A nanobody against the toxin RelE

The surface covered by the starting nanobody was a mostly helical face of the addiction module toxin RelE from unclassified Xanthomonadales, where hydrophobic side chains lay among charged and polar ones beside a strand. Structures and outcomes alike were computed, by comparing predicted interfaces, and none was measured.

Target sequence, possibly a single domain: MRRLNLSRSAEKSLRRVPQKPQKQLAEKLLQLSIDPRPADSIKLADSDYFRVRVADYRIVYAFSTTTVEVLLVDHRDQVYRRLPR

Starting nanobody: QVQLQESGGGLVQPGGSLRLSCAASGDISNPIAMGWYRQAPGHQRELVAVKFLGESIYYTESVKGRFTISRDNARKMVYLQMNSLKPEDTAVYYCNAVLLRWVVNSITFINYWGQGTQVTVSS

Folding the sequences together gives this model.
């Protein structure tokens, strides 16, 4: 199981999510710590970042053999505007 | 004050079956995930199966099709039905429960572990 590290932006966003989708997001984050490449994951072009969908939200992350780095958790219409370069 | 109690381990012949049970008790909310890990002598503890509160399930590749995890959320129980057992399934099996907590503006997963139950598959 990989260590799960959330960026400050991701933590802030997750805190503002309503309770039900927040639990679904937390469950997905735990799943990524076990398997960082689930079938529904998509590699983002020209980057080492990946994306998964949970309800109307997206999680953007990277991973190594020991960690999952969660960069963004946002509503699906906003997540790509905030990706680091 | 959280306790996990496993049961159902034992000695079986290759091809046999066992059913492991685990109850979570104490000051515990409904875990976001419950599951099973195992550790054989000379090996690291490995994940076997996890069932999430949202009904998603994970199995490690070597047990797919042979093991079935199930969960009773109301009673905070998790079960592992192990069929077609092989000698390489010999290990101490540990129950695991994962709770979600907010600690100082950060989400944290808290892991609880049982004491383990021995499963031995030998002719």
């Amino acid at each position: 199981m990989r260590r799960l590290n959330l960026s400050r932006s991701a933590e802030k966003s997750l805190r503002r999510v309503p309770q039900k989708p927040q639990k679904q997001l937390a469950e997905k984050l735990l799943q990524l710590s076990i398997d960082p490449r689930p079938a529904d994951s998509i590699k983002l072009a020209d980057s080492d970042y990946f994306r998964v969908r949970v309800a109307d939200y997206r999680i953007v992350y990277a991973f190594s053999t020991t960690t999952v780095e969660v960069l963004l958790v946002d509503h699906r219409d906003q997540v790509y505007r905030r990706l680091p370069r | 004050q959280v306790q996990l109690q496993e049961s159902g381990g034992g000695l079986v012949q290759p091809g046999g079956s066992l059913r492991l049970s685990c109850a979570a008790s104490g000051d515990i909310s409904n875990p976001i995930a419950m599951g099973w890990y195992r550790q054989a002598p000379g090996h690291q503890r490995e994940l076997v199966a996890v069932k999430f509160l949202g009904e998603s399930i994970y199995y490690t590749e070597s047990v797919k099709g042979r093991f079935t995890i199930s969960r009773d959320n109301a009673r905070k129980m998790v079960y592992l039905q192990m069929n077609s057992l092989k000698p390489e399934d010999t290990a101490v099996y540990y129950c695991n429960a994962v709770l979600l907590r907010w600690v100082v503006n950060s989400i944290t997963f808290i892991n609880y572990w049982g004491q383990g139950t021995q499963v031995t598959v030998s002719s």

Residues are numbered sequentially along each chain, not by an antibody scheme. Every substitution was made in the binder, on the best design so far, called the incumbent.

1. Ile32Leu, Leu53Met and Ser106Asp altered all three binding loops. Ile32 (CDR1) had rested on target Ala26 and Glu27, the Leu53 backbone (CDR2) had hydrogen-bonded to Glu27, and Ser106 (CDR3) to Glu11. Predicted affinity decreased, so the starting design stayed. Leu32 added target Leu30, but Met53 traded its bond for packing on Lys23, and Asp106 sat near Glu11, where like charges probably repelled.

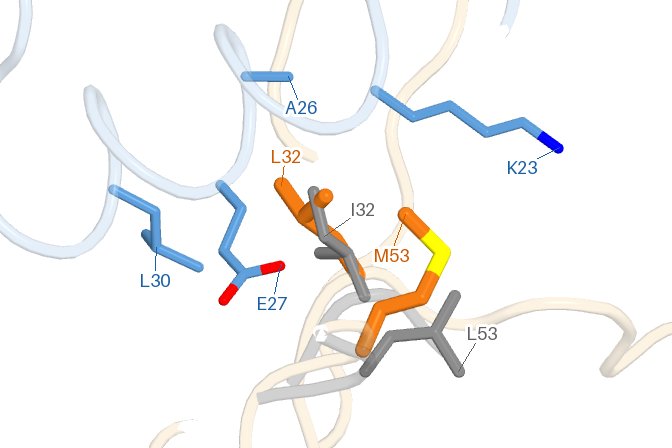
Ile32Leu and Leu53Met near target Lys23, Ala26, Glu27 and Leu30, with old side chains gray, new ones orange and target residues blue. Only one of the repeated predictions is pictured each time, with dashes for its possible hydrogen bonds; the text goes by what most predictions agree on, which may be fewer bonds.

2. Phe52Leu, Gly54Pro and Ser56Ala all fell in CDR2. Phe52 had covered target Leu30 and Gln31, while the Gly54 backbone had bonded to Glu27 and Ser56 to Gln31. The calculation strongly disfavored this design and found no reliable pose. Proline lacks a backbone NH and alanine a hydroxyl, so both bonds may have gone.

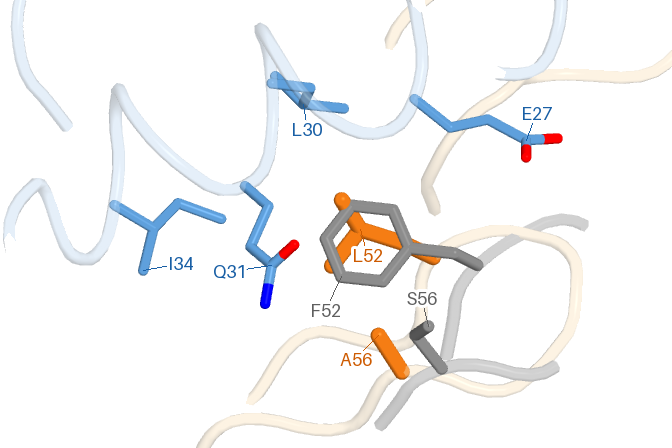
Phe52Leu and Ser56Ala beside target Glu27, Leu30, Gln31 and Ile34.

3. Ile32Val alone shortened the side chain lying on target Ala26 and Glu27. The design was predicted to bind far worse, with no dependable placement. Valine, just one carbon smaller, may have fallen short of the helix.

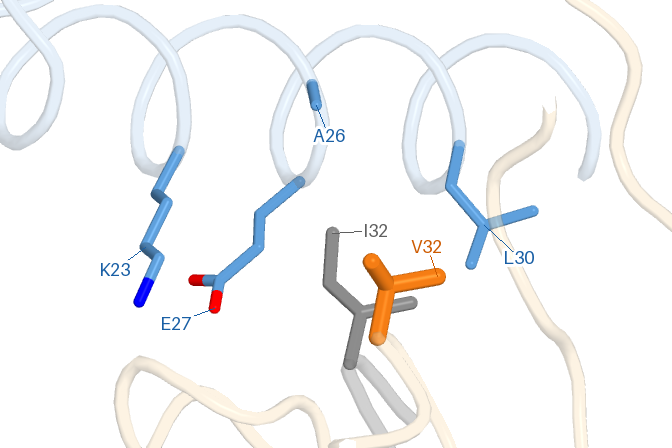
Ile32Val near target Lys23, Ala26, Glu27 and Leu30.

4. Ala33His enlarged a CDR1 residue that had only grazed target Leu30. Predicted affinity decreased sharply, and the pose became uncertain. There was perhaps no room for a polar ring.

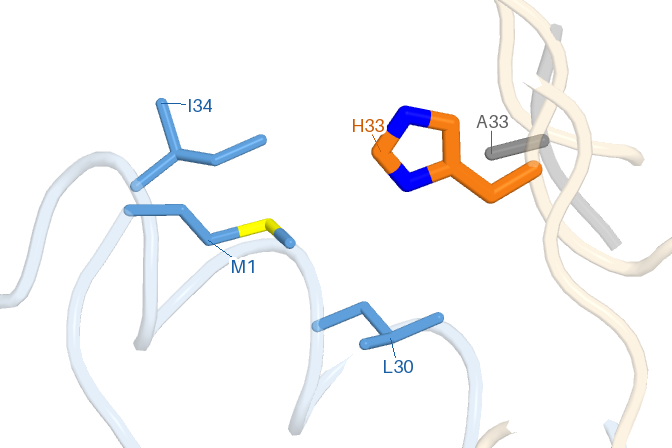
Ala33His near target Met1, Leu30 and Ile34.

5. Phe52Tyr, Gly54Phe and Trp102Leu came together. Phe52 had lain on target Leu30 and Gln31, Gly54 had bonded to Glu27, and Trp102 (CDR3) had spanned Leu14, Arg15 and Gln22. Predicted affinity was about unchanged, and the incumbent stayed. Tyr52 added target Glu27, and Phe54 kept its bond while packing on Lys23, Gln24 and Glu27. Leu102 retained only Gln22, so gains and losses may have cancelled.

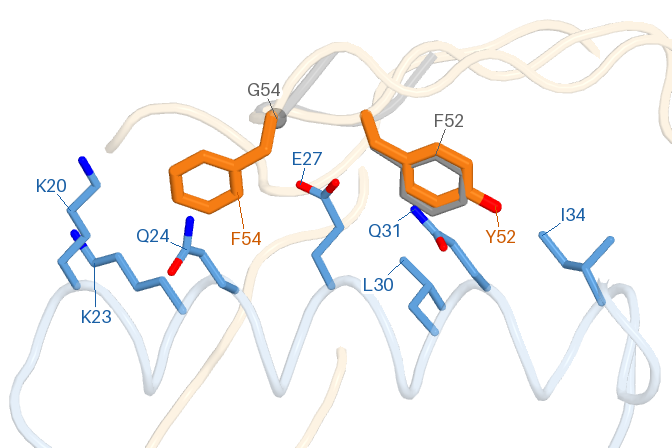
Phe52Tyr and Gly54Phe near target Lys23, Gln24, Glu27, Leu30 and Gln31.

6. Gly54Ser was combined with Val98Tyr and Phe109Val in CDR3. Gly54 had bonded to target Glu27, Val98 had touched Leu30, and Phe109 had bridged Leu4 and Leu30. This design was predicted to bind worse. Ser54 added a side-chain bond to Glu27 and Tyr98 reached target Met1, but Val109 made no lasting contact. Uncovering the leucines plausibly outweighed those gains.

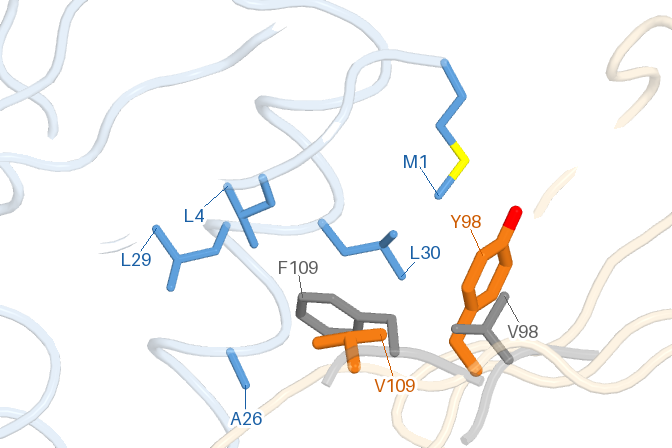
Phe109Val and Val98Tyr near target Met1, Leu4, Ala26 and Leu30.

7. Gly54Leu, Trp102Gly and Phe109Tyr replaced the glycine bonded to target Glu27, the tryptophan on Leu14, Arg15 and Gln22, and the ring on Leu4 and Leu30. Predicted affinity increased, making this the incumbent. Leu54 kept the backbone bond and packed on target Gln24 and Glu27. Tyr109 held both leucines, added Ala26 and hydrogen-bonded to its backbone. Together these apparently outweighed the loss of steady contact at Gly102.

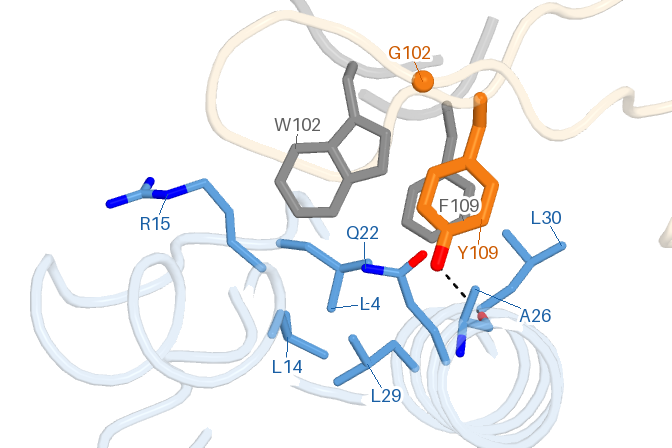
Phe109Tyr and Trp102Gly near target Leu4, Leu14, Arg15, Gln22, Ala26 and Leu30.

8. Phe52Arg, Leu54Tyr and Ser106Arg followed. Phe52 had covered target Glu27, Leu30 and Gln31, Leu54 had met Gln24 and Glu27, and Ser106 had brushed Glu11. The design was heavily disfavored by the calculation, which gave no trustworthy pose. Although arginine can pair with glutamate, a charge over target Leu30 may have been costly.

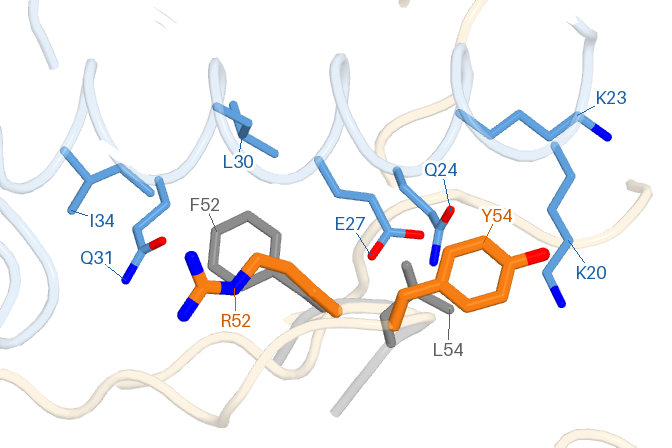
Leu54Tyr and Phe52Arg near target Gln24, Glu27, Leu30 and Gln31.

9. Leu54Ser, Tyr58Phe and Tyr109Phe changed the leucine on target Gln24 and Glu27, the CDR2 tyrosine on Ile34 and Asp35, and the tyrosine bonded to Ala26. The design was predicted to bind about as well and was not kept. Ser54 gained a side-chain bond to Glu27, Phe58 held Ile34, and Phe109 preserved the packing without the bond. Neither tyrosine hydroxyl seemed essential.

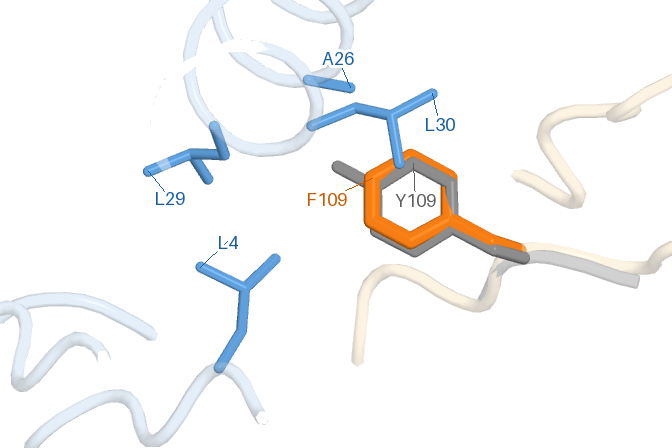
Tyr109Phe among target Leu4, Ala26, Leu29 and Leu30.

10. Leu53Tyr, Ile107Val and Tyr109Lys were made together. Leu53 had skimmed target Glu27, Ile107 (CDR3) had rested on Leu14 and Ala26, and Tyr109 on Leu4, Ala26 and Leu30. Predicted affinity decreased steeply, and no convincing complex emerged. A smaller residue and a charged one probably suited this hydrophobic patch poorly.

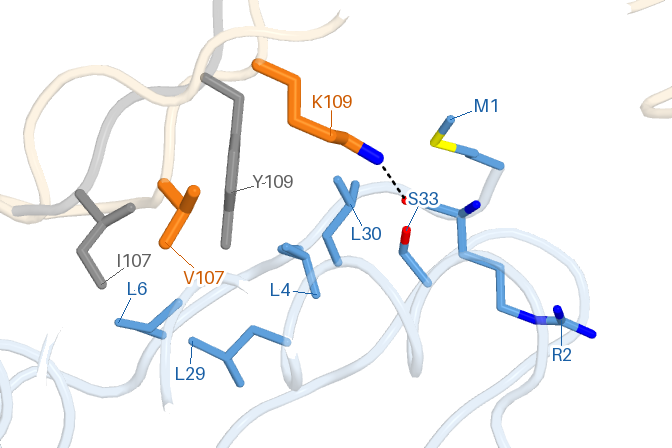
Tyr109Lys and Ile107Val near target Leu4, Leu6, Leu29 and Leu30.

11. Ile32Val was tried on the present incumbent, where Ile32 still packed on target Ala26 and Glu27. Again the design was predicted to bind far worse. Val32 only grazed target Lys23, Glu27 and Leu30, and binder Asn105 lost its backbone bond to Arg15. Close packing here appeared to steady the wider interface.

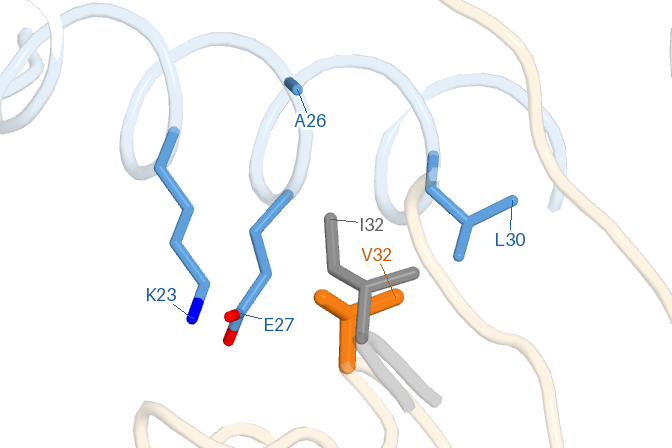
Ile32Val beside target Lys23, Ala26, Glu27 and Leu30.

12. Leu54Ser, Gly102Trp and Ile107Phe replaced the leucine on target Gln24 and Glu27, a glycine without steady contact, and the isoleucine on Leu14 and Ala26. The calculation favored this design, which became the incumbent. Ser54 bonded to Glu27 through backbone and side chain, the restored Trp102 met target Gln22, and Phe107 lay on Ala26. Other contacts were lost, including those of binder Ile32 with Ala26 and Glu27, so the contacts did not clearly explain the gain.

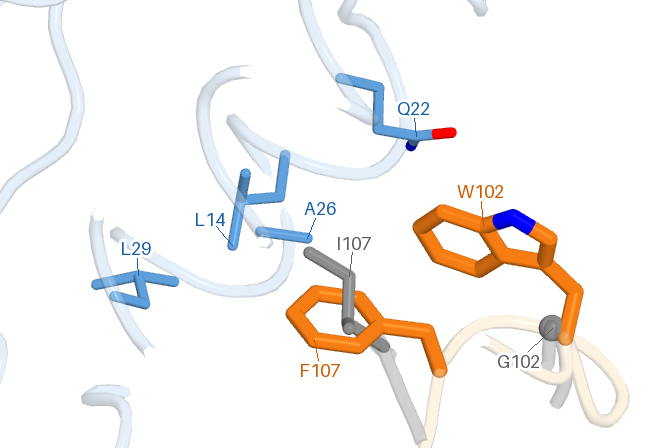
Ile107Phe and Gly102Trp near target Leu14, Gln22, Ala26 and Leu29.

13. Phe52Thr alone removed the ring covering target Glu27, Leu30 and Gln31. A large decrease in predicted affinity followed. Thr52 made no persistent contact, suggesting that a broad side chain was needed to reach this part of the helix.

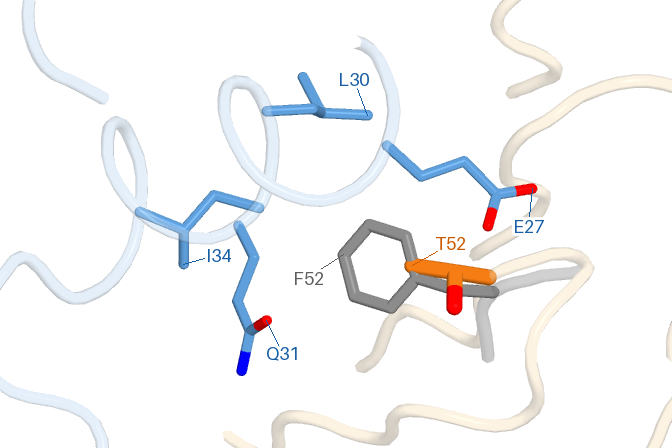
Phe52Thr beside target Glu27, Leu30, Gln31 and Ile34.

14. Tyr58Val, Ser106Asp and Tyr109Trp altered the ring on target Ile34, a serine with no steady partner, and the ring on Leu4, Ala26 and Leu30. The design was predicted to bind much worse. Trp109 kept the packing and the Ala26 bond and added target Leu29. The likelier causes were Val58, which hardly reached Ile34, and Asp106, again close to the negative charge of Glu11.

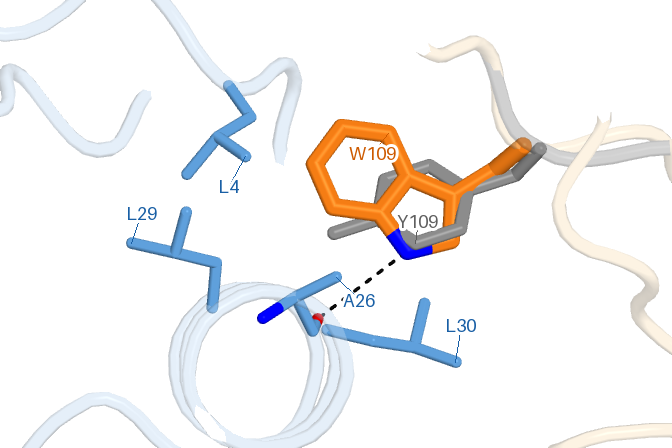
Tyr109Trp among target Leu4, Ala26, Leu29 and Leu30.

15. Leu100Tyr alone changed a CDR3 residue packed on target Lys23 and Ala26. The design was predicted to bind better and became the incumbent. Tyr100 kept that packing, extended it to target Gln22, and hydrogen-bonded to Gln22 and the Lys23 backbone. Binder Trp102 also gained Glu11 and Leu14. A ring with a polar tip seemed well matched to this partly polar surface.

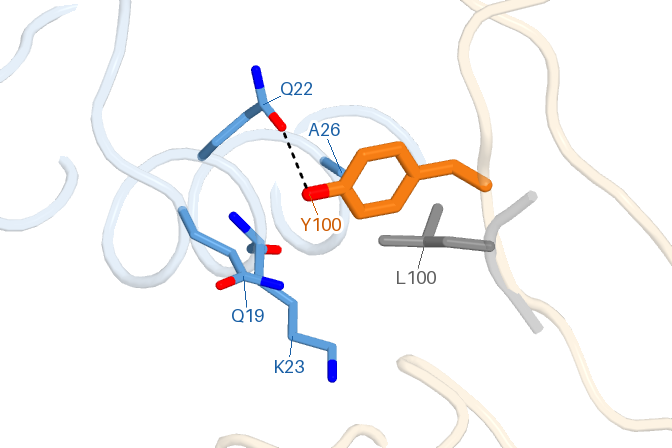
Leu100Tyr near target Gln19, Gln22, Lys23 and Ala26.

16. Phe107Thr alone replaced a residue that by then packed on target Leu6, Glu11, Leu14 and Ala26, with its backbone bonded to Glu11. The calculation strongly disfavored it. Thr107 had no stable contact, and binder Tyr109 lost its hold on target Leu30. The phenyl ring had probably anchored CDR3.

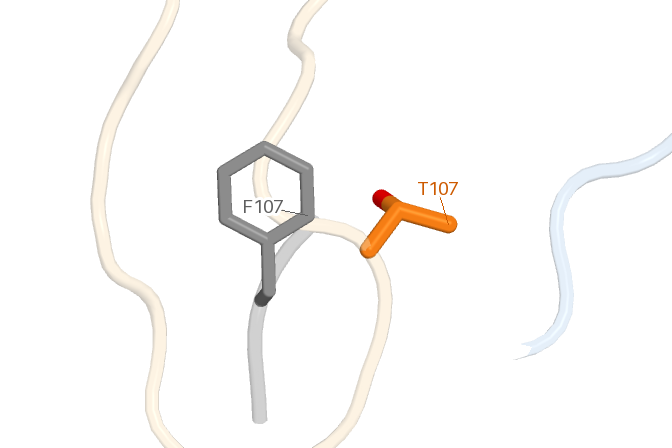
Phe107Thr, with the old binder laid onto the new pose and no target residue close enough to be drawn.

17. Tyr58Phe, Ser106Pro and Tyr109Glu came next. Tyr58 had touched target Ile34, Ser106 had brushed Glu11, and Tyr109 had packed on Leu4 and Leu30 while bonding to the Ala26 and Leu30 backbones. Predicted affinity decreased greatly. Phe58 and Pro106 touched what their predecessors had, but Glu109 merely grazed target Met1 and Leu30. A carboxylate facing leucines was the likeliest cause.

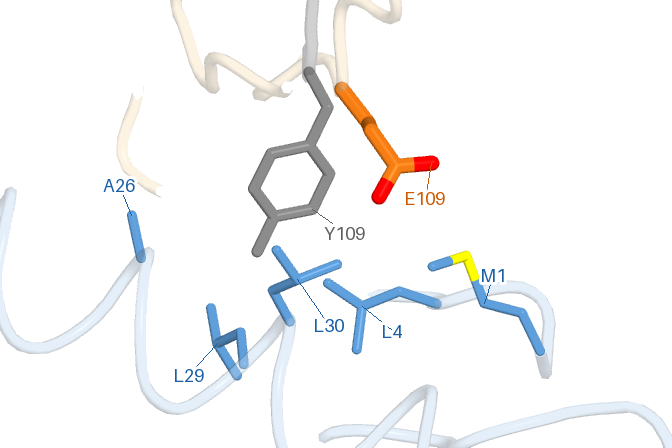
Tyr109Glu near target Met1, Leu4, Ala26, Leu29 and Leu30.

18. Phe52Trp, Ser56Pro and Tyr109Asn replaced the ring on target Glu27, Leu30 and Gln31, a serine skimming Gln31, and the ring on Leu4 and Leu30. The design was predicted to bind far worse, and its pose was unresolved. Crowding by tryptophan, loop strain from proline or lost hydrophobic cover could each have contributed.

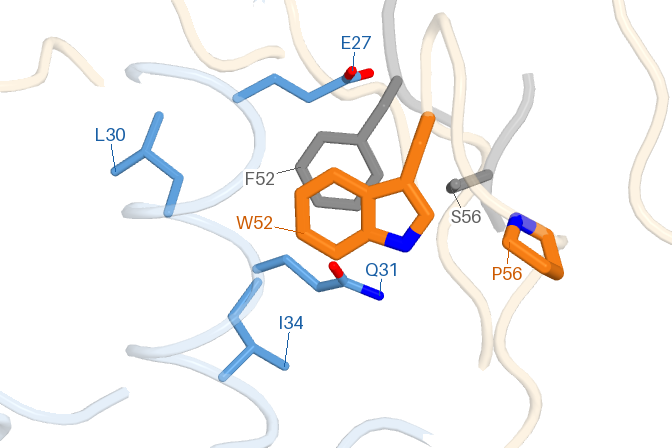
Phe52Trp and Ser56Pro near target Glu27, Leu30, Gln31 and Ile34.

19. Ile32Leu, Val104Ala and Tyr109Leu were combined. Ile32 had packed on target Lys23, Ala26 and Glu27, Val104 (CDR3) had brushed Arg15, and Tyr109 had packed on Leu4 and Leu30 and bonded to the helix backbone. The calculation showed no clear preference, so the incumbent stayed. Leu32 matched the old contacts, Ala104 had none that lasted, and Leu109 kept only Leu4. Binder Phe107 gained target Leu29, perhaps compensating.

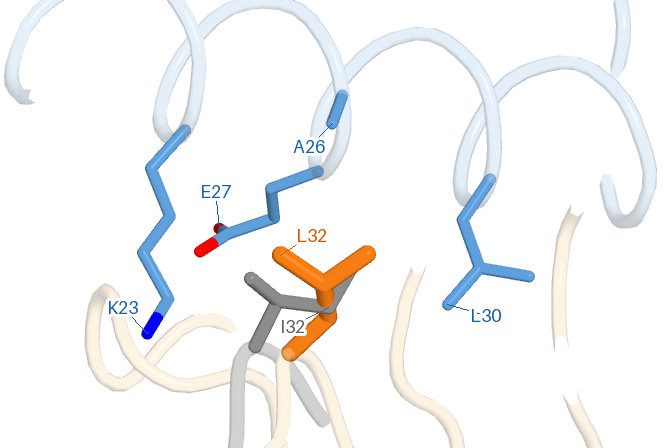
Ile32Leu near target Lys23, Ala26, Glu27 and Leu30.

Design 15 was the best overall. It differed from the start by Gly54Ser, Leu100Tyr, Ile107Phe and Phe109Tyr, had a confidently modelled interface, and was predicted to bind far better.

Final nanobody: QVQLQESGGGLVQPGGSLRLSCAASGDISNPIAMGWYRQAPGHQRELVAVKFLSESIYYTESVKGRFTISRDNARKMVYLQMNSLKPEDTAVYYCNAVLYRWVVNSFTYINYWGQGTQVTVSS

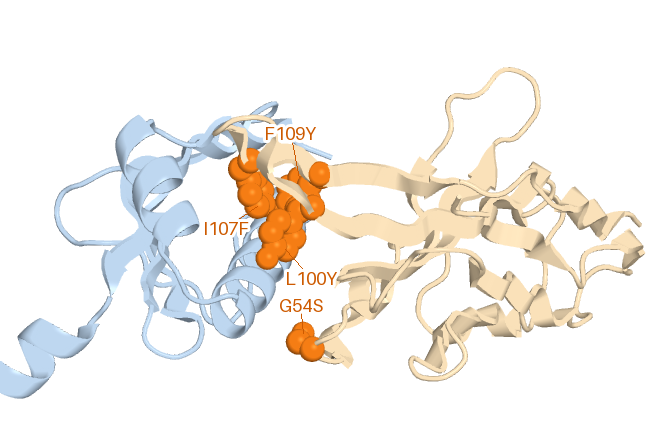
The whole final complex, with the target pale blue, the binder pale orange and side chains that differ from the start as orange spheres.

The predictions favored broad hydrophobic cover of this target, edged with hydrogen bonds. Single substitutions gave the firmest evidence: Phe52 over target Leu30 and Gln31, Phe107 against Leu6, Leu14 and Ala26, Tyr100 at Gln22 and Lys23, and Ile32 on Ala26 and Glu27. Combined substitutions suggested that binder position 109 suited tyrosine, phenylalanine or leucine beside target Leu4, and position 58 an aromatic ring on Ile34. Position 54 accepted varied side chains while its backbone bonded to target Glu27, and Trp102 added contact but was not indispensable.

The predictions argued against valine at binder position 32, histidine at 33, and threonine at 52 or 107. Less certainly, because other substitutions came with them, they disfavored small or charged residues at 109, proline in CDR2, and aspartate at 106 beside target Glu11.